Interviewer: The target is a DUF434 domain-containing protein from Methanobacteriales.

Target sequence: MSGHYLLDQTQRNYLARKVSSDHTARRRRSRLLVFEDLKGETILVDGYNVLITLESLLYHSDTVLESDDGVLRDTQAVFGKYRPHEDTLSVLDTLMDFLIQAEIKELHFFYDRPVSRSGELAQLTRAVLRKHHLPGEANTTPYVDRELANSGDEVVATSDGPLMDRVKRVVDLPGLIRNRSKISD

Starting minibinder: GISEELLERLEELLEEVSEIEDKEEKDEGWDEVYEILEEISKAPGSPADHKKFSKIADRVILRLFLSFQDN

A model of the two together, with the target as the first chain:
């Protein structure tokens, strides 16, 4: 009876990991806010994470995938190497136009200070905020994850799984933009 | 509407900032540019005022972006 009708230890370990993984992915997916949830909200943005993913979605869509937890992620691993360039302005405009349509209250960007030219990116972001009449700020900090994890009722925009699990309210902005724009003919 | 005095101050400041060589002083000048742009953005206005503001903001953003390419 034992061993003949029961899973061996390896099979049991695999199933336990898969079931827990499936529950984690389902839990994260169910927590993602939708477009209508953003009205009147203050949004705190994991700056490089969101901008890099959105740029990839807009200009390199084959480098983006939807993970099991429902979040779009960039596969190019360019964090730390990203620098402001011509596409950056277009990405920021697209993001802020979308958030204006969502009727958000305020928009705050947090950029990792150790990344080269992060101060310039924060300056560009602040200028684009003013262009769009969006209340908010853009700052560099060495403590992006910590500052975002300490959010109160604000919505946090990130695709970082551990950070998603630590914050109260989370949104996948590149994913929402993809879904509403219908990037197909 | 958009204050003509604020617009004149903004244009003067943009010219001043373009001539600043010291990095720290130039950054402070850009911060002042943003403060003026923010003040302009809060003015009540017609659709024509919003279009005028958008063109001004686009010029400021382009000048800022180009200043980063000057290594």
């Amino acid at each position: 009876m034992s061993g003949h009708y029961l899973l061996d230890q390896t099979q049991r370990n695999y199933l336990a990991r898969k079931v827990s993984s499936d529950h984690t992915a389902r839990r994260r997916r169910s927590r993602l806010l939708v477009f209508e949830d953003l009205k009147g909200e203050t949004i705190l943005v994991d700056g490089y994470n969101v901008l890099i993913t959105l740029e990839s979605l807009l200009y390199h869509s084959d480098t983006v995938l939807e993970s099991d937890d429902g979040v779009l992620r960039d596969t190019q691993a360019v964090f730390g190497k990203y620098r402001p360039h011509e596409d950056t302005l277009s990405v920021l405009d697209t993001l802020m136009d979308f958030l204006i349509q969502a009727e958000i209250k305020e928009l705050h960007f947090f950029y990792d200070r150790p990344v080269s030219r992060s101060g310039e990116l924060a300056q560009l972001t602040r200028a684009v905020l003013r262009k769009h009449h969006l209340p908010g700020e853009a700052n560099t900090t060495p403590y992006v994850d910590r500052e975002l994890a300490n959010s109160g009722d604000e919505v946090v925009a990130t695709s970082d799984g551990p950070l998603m699990d630590r914050v109260k309210r989370v949104v996948d902005l590149p994913g929402l933009i993809r879904n509403r724009s219908k990037i197909s003919d | 509407g958009i204050s003509e005095e604020l617009l004149e101050r903004l244009e003067e400041l943009l010219e001043e900032v373009s001539e600043i060589e010291d990095k720290e002083e130039k950054d402070e000048g850009w911060d002042e540019v943003y403060e003026i742009l923010e003040e302009i953005s809060k003015a009540p206005g017609s659709p024509a005022d919003h279009k005028k503001f958008s063109k001004i903001a686009d010029r400021v953003i382009l000048r800022l972006f180009l200043s980063f390419q000057d290594n």

Designer: Nothing here is measured: the structures and outcomes all come from computational prediction.

Interviewer: The first step is Y34L, in the binder's second helix, where the tyrosine rests against target A127. What is the impact on binding strength?

Designer: Predicted strength increases greatly, and this becomes the running best. Leucine touches both A127 and Q123 on the target. Binder D27 and D31 gain hydrogen bonds to Q123, and binder K23 a salt bridge to target E120, although binder F68 loses Q123. The smaller side chain probably lets the helices settle closer.

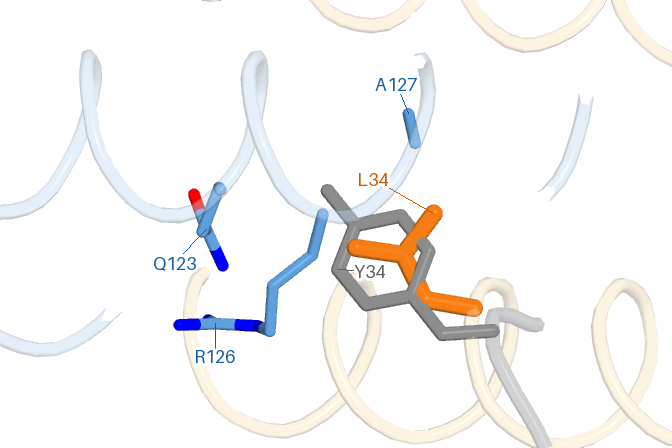
Y34L beside target Q123, R126 and A127, with the old side chain gray, the new one orange and the target's residues blue. Here and below, any dashes link polar atoms that lie close in one sampled model; the description keeps to bonds found in a majority of the models.

Interviewer: Next come D31E, F53M and D58E. D31 bonds to target Q123 and R126, F53 lies against target R130, K131 and H133, and D58 pairs with K131. Might this variant bind more poorly?

Designer: No, predicted binding is similar, so the running best stands. Both glutamates keep the charge and the partners of the aspartates. Methionine retains only H133, and the K23 salt bridge goes, but binder L37 reaches target A127. Gains and losses may cancel.

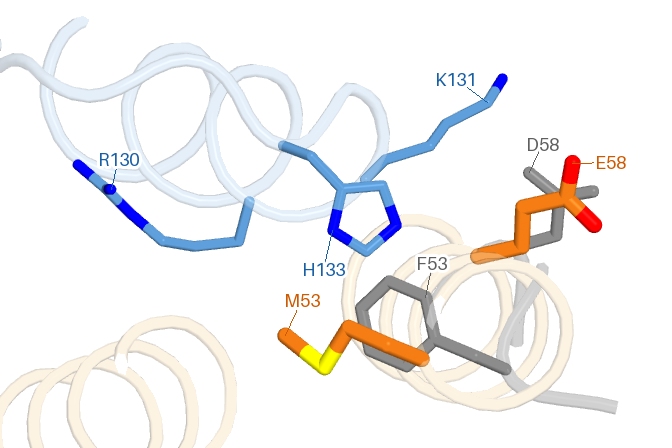
F53M and D58E with target R130, K131 and H133.

Interviewer: Suppose we have K23H, E38A, F68L and Q69M. K23 and E38 form salt bridges with target E120 and R130 respectively, F68 touches E120, and Q69 has no steady partner. Is this a poorer binder?

Designer: No, it is predicted to be better, and all four substitutions carry forward. Both salt bridges go, though A38 still touches R130. On the third helix, L68 nestles among target P84, R117, E120 and L121, with a backbone hydrogen bond to R117, while M69 covers target P84 and H85. That broader nonpolar packing plausibly outweighs the lost charge pairs, but no single substitution can take the credit.

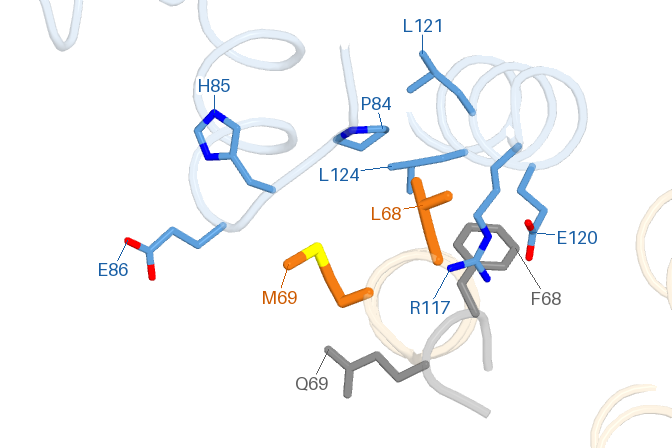
F68L and Q69M near target P84, H85, R117, E120 and L121.

Interviewer: Are L64A, S67F and D70N likely to hurt the interaction? L64 sits against target Q123 and L124, while S67 and D70 make backbone hydrogen bonds with target R117.

Designer: Yes, badly, according to the prediction, and they are dropped. No reliable bound arrangement emerges, so there are no new contacts to read. Changing the packing and both R117 partners at once may be too much, but this step cannot assign blame.

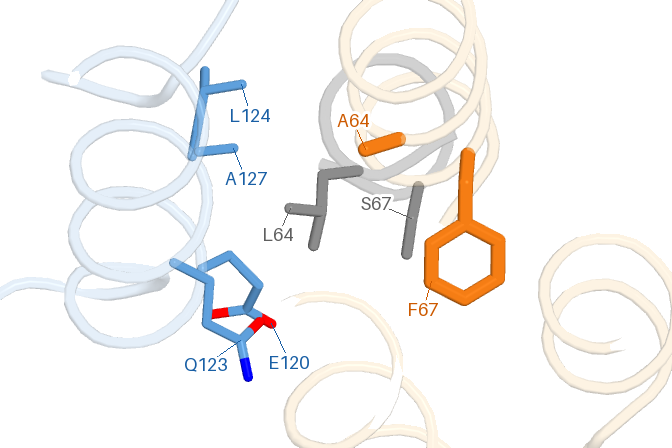
L64A and S67F near target E120, Q123, L124 and A127.

Interviewer: E32R reverses a charge in the second helix, at a position without steady target contact. Does it make a better or a worse binder?

Designer: Neither; predicted binding stays comparable, and E32 remains. Arginine finds no partner either, which probably explains the indifference. Binder S41 picks up contact with target R130, to no evident benefit.

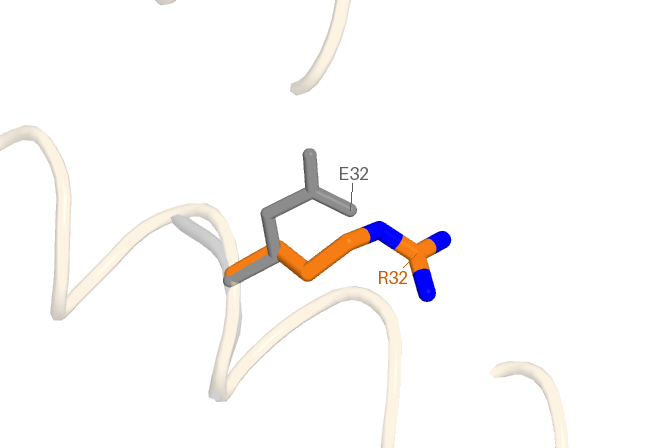
E32R, with no target residue close enough to be drawn.

Interviewer: Now L34D, F53Y, L64I and D70E. On the target, L34 touches Q123, R126 and A127, F53 spans R130, K131 and H133, L64 meets Q123 and L124, and D70 bonds to R117. How does recognition change?

Designer: Predicted recognition worsens, so none is kept. D34 gains a salt bridge to R130 but leaves Q123 and A127. Y53 hydrogen-bonds to the backbone of R130 and loses K131, I64 keeps the leucine's partners, and E70 lets go of R117. New polar bonds may be poor compensation for lost packing, especially over the small, nonpolar A127.

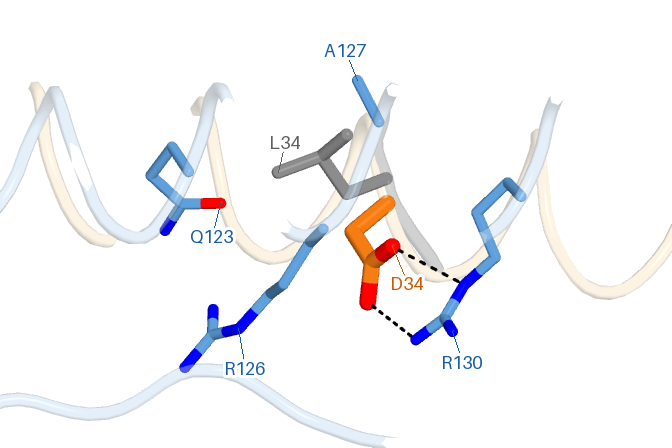
L34D with target Q123, R126, A127 and R130.

Interviewer: Take A38N, H50A, I61W and L68Y. A38 touches target R130, and H50 grazes target H133. I61 sits among target L89, A127, V128 and K131, and L68 among target P84, R117, E120 and L121. What happens to binding strength?

Designer: It is predicted to fall sharply, with no convincing complex, and the set is discarded. I61 and L68 already have many close neighbours, so large aromatic rings may not fit, though the other substitutions could contribute.

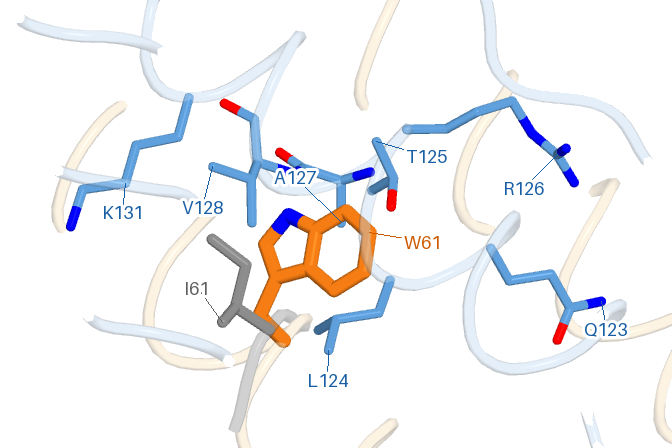
I61W laid onto the earlier design's pose, near target L124, A127, V128 and K131.

Interviewer: Should we expect poorer binding from S41L, F65L and L68D? S41 has a backbone hydrogen bond with target H133, F65 covers target H85, E86, L89 and L124, and L68 occupies its site beside target E120.

Designer: Yes, far poorer binding is expected, and the running best stays. The binder cannot be placed with confidence. Aspartate at 68 would put a negative charge beside E120 and nonpolar L121, and leucine at 65 offers less surface than the ring. Either could be costly.

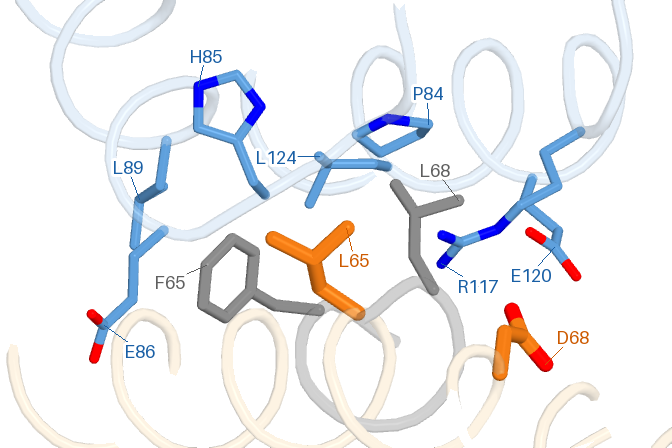
L68D and F65L near target P84, H85, L89, R117, E120 and L124.

Interviewer: Suppose D27A, D31Y and L64E are present. Both aspartates hydrogen-bond to target Q123, D31 also pairs with target R126, and L64 lies on Q123 and target L124. Does the binder become poorer?

Designer: Yes, much poorer in the prediction, with no dependable pose, so these are left behind. They remove the aspartates' bonding groups and bring a charge up against L124, which probably undermines polar and nonpolar contacts together.

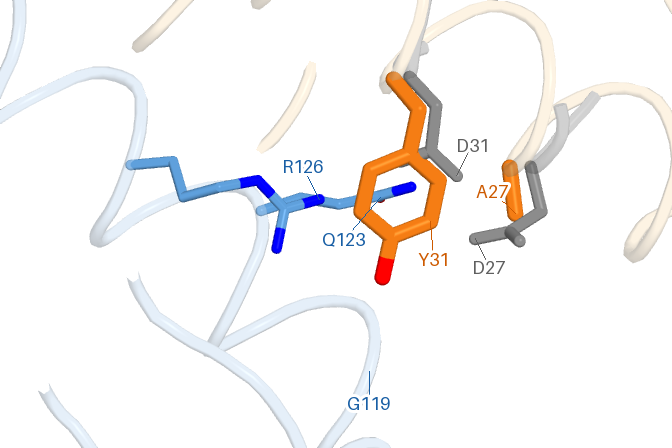
D31Y and D27A laid onto the earlier design's pose, near target G119, Q123 and R126.

Interviewer: Would L34V, L64I, F65E and M69L hurt the interaction? All four old residues pack against the target: L34 around A127, L64 at Q123 and L124, F65 across H85, E86, L89 and L124, and M69 on P84 and H85.

Designer: Yes, severely; the prediction yields no trustworthy complex, and nothing carries forward. My chief suspect is F65E, which replaces a ring on two target leucines with a charge near acidic E86. The milder substitutions may add to the damage.

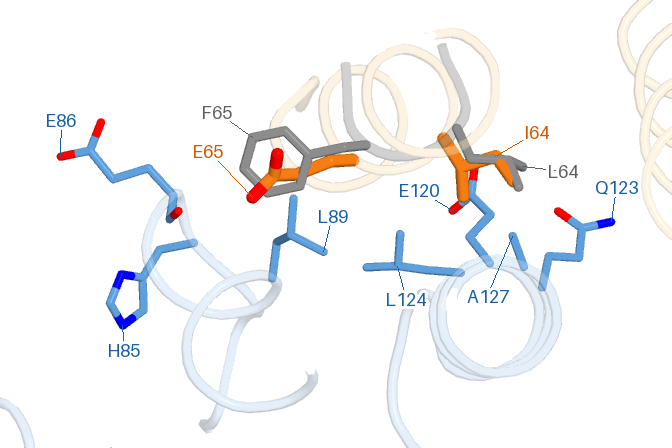
F65E and L64I near target H85, E86, L89, Q123 and L124.

Interviewer: D27 hydrogen-bonds to target Q123, partly through backbone. Is the binder better or worse with D27S alone?

Designer: Neither; the prediction is comparable, and the running best is unchanged. Serine keeps the same kinds of bond to Q123. Glutamine is neutral, so a small hydroxyl apparently serves as well as a charged group.

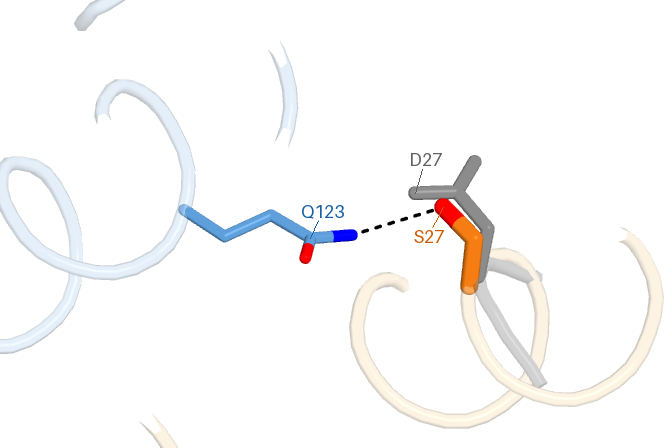
D27S beside target Q123.

Interviewer: How do L34Y, H50Y and A57I alter recognition? L34 contacts target Q123, R126 and A127, H50 brushes target H133, and A57 lies against target K131.

Designer: Predicted recognition becomes far worse, without a credible pose, and the set is rejected. Each substitution adds bulk. The first step already favors leucine over tyrosine at 34, so that reversal probably contributes, and isoleucine may crowd K131.

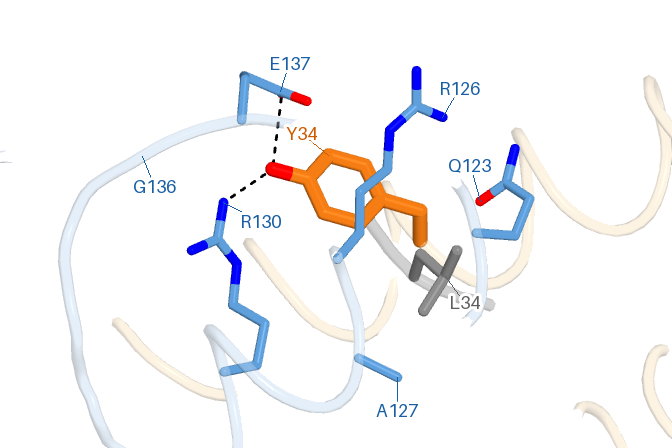
L34Y near target Q123, R126, A127 and R130.

Interviewer: P47, early in the third helix, has no lasting contact with the target. What does P47E do to binding strength?

Designer: Predicted strength is essentially unaffected, and proline stays. The glutamate makes no steady contact either, so the position seems too remote to matter.

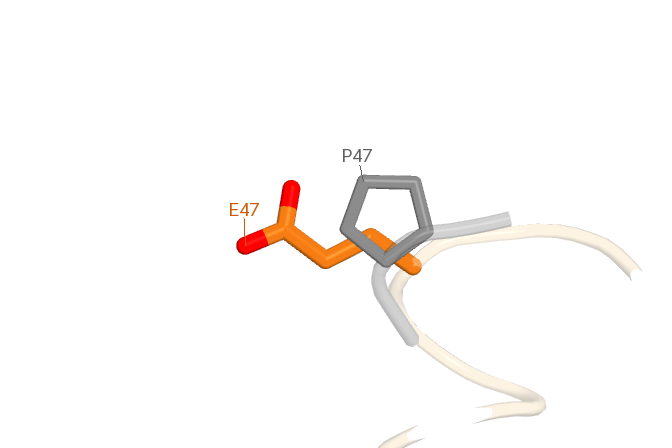
P47E, with no target residue near enough to show.

Interviewer: Might L64A on its own bind more poorly, given that the leucine touches target Q123 and L124?

Designer: No, binding is expected to be similar, though the running best keeps leucine. Alanine still touches L124 but loses Q123. Binder D27 and D31 each give up a hydrogen bond to Q123, and binder L68 loses its packing on target R117. The contacts don't explain why this costs so little, but L64A alone evidently cannot account for the collapse in the fourth step.

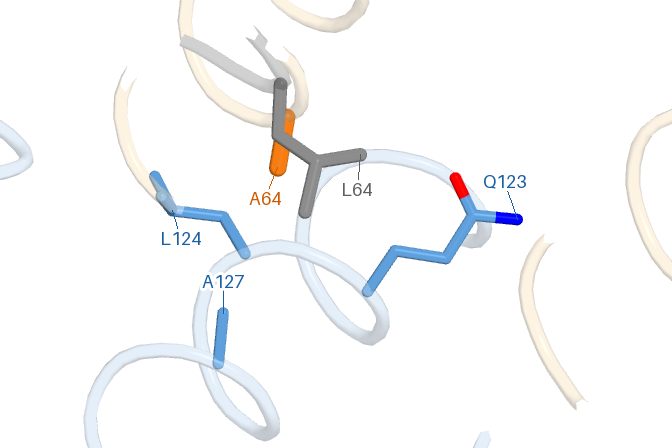
L64A with target Q123, L124 and A127.

Interviewer: Suppose we combine D27S, W30M and S67F. D27 bonds to target Q123, W30 leans on it, and S67 has a backbone hydrogen bond with target R117. Is the binder poorer?

Designer: No, it is predicted to be better, and becomes the running best. S27 keeps its bonds, M30 only skims Q123, and F67 lies against target E120. Binder H23 gains a hydrogen bond to E120 and binder L37 reaches target A127, while binder L68 loses its backbone bond to R117. Since D27S alone changes little, the gain probably involves W30M, S67F or both. S67F also appears in the fourth step, so that loss may reflect D70N or the combination.

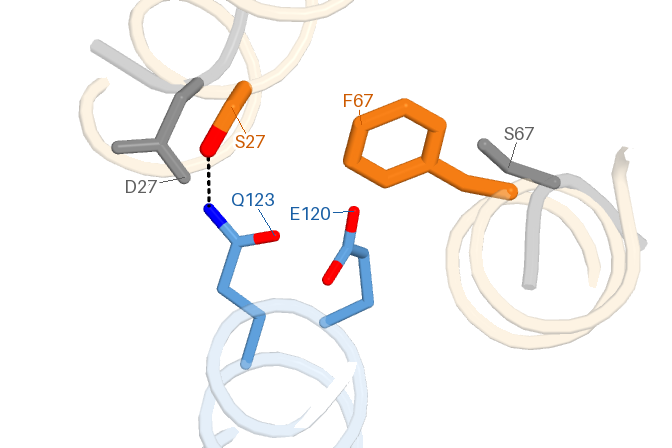
S67F and D27S with target E120 and Q123.

Interviewer: Are L34S, I61L and L68K likely to hurt? On the target, L34 covers Q123, R126 and A127, I61 meets L89, A127, V128 and K131, and L68 meets P84, R117, E120 and L121.

Designer: Yes, predicted binding is far worse, with no secure placement, and they are dropped. Serine offers little packing surface, leucine branches differently from isoleucine, and lysine brings a positive charge near R117. Their separate effects are unknown.

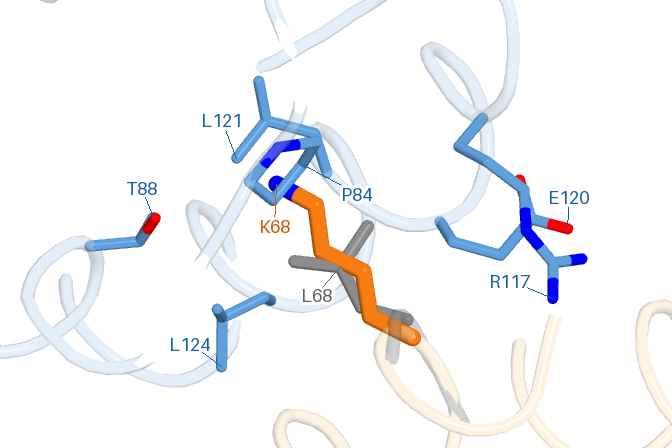
L68K laid onto the earlier design's pose, near target P84, R117, E120 and L121.

Interviewer: Which design is best overall?

Designer: The one from step fifteen, carrying K23H, D27S, W30M, Y34L, E38A, S67F, F68L and Q69M. It has a confidently modelled interface and is predicted to bind far better than the start.

Final sequence: GISEELLERLEELLEEVSEIEDHEEKSEGMDEVLEILAEISKAPGSPADHKKFSKIADRVILRLFLFLMDN

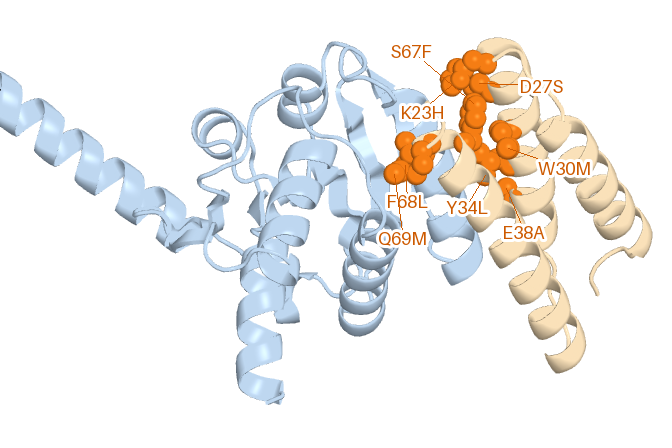
The final complex, with the target pale blue, the binder pale orange and side chains that differ from the start as orange spheres.

Interviewer: What does this target want from a binder?

Designer: The predictions favor two helices packing nonpolar side chains along the target's helix from E120 to K131 and its neighbouring loops. The clearest preference is leucine over tyrosine at binder 34, facing target A127. Binder I61 and F65 cover the patch around target L89, L124 and V128, L68 and M69 extend it toward target P84, and F53 lies by target K131 and H133. Around these, the predictions favor hydrogen-bonding side chains at binder 27 and 31 for target Q123, and acids at 31 and 58 for target R126 and K131.

Binder 32 and 47 tolerate the substitutions tried, and 64 accepts alanine. The predictions disfavor variants with charges at 34, 64, 65 or 68, or extra bulk at 57 and 61, although those warnings all come from combined substitutions.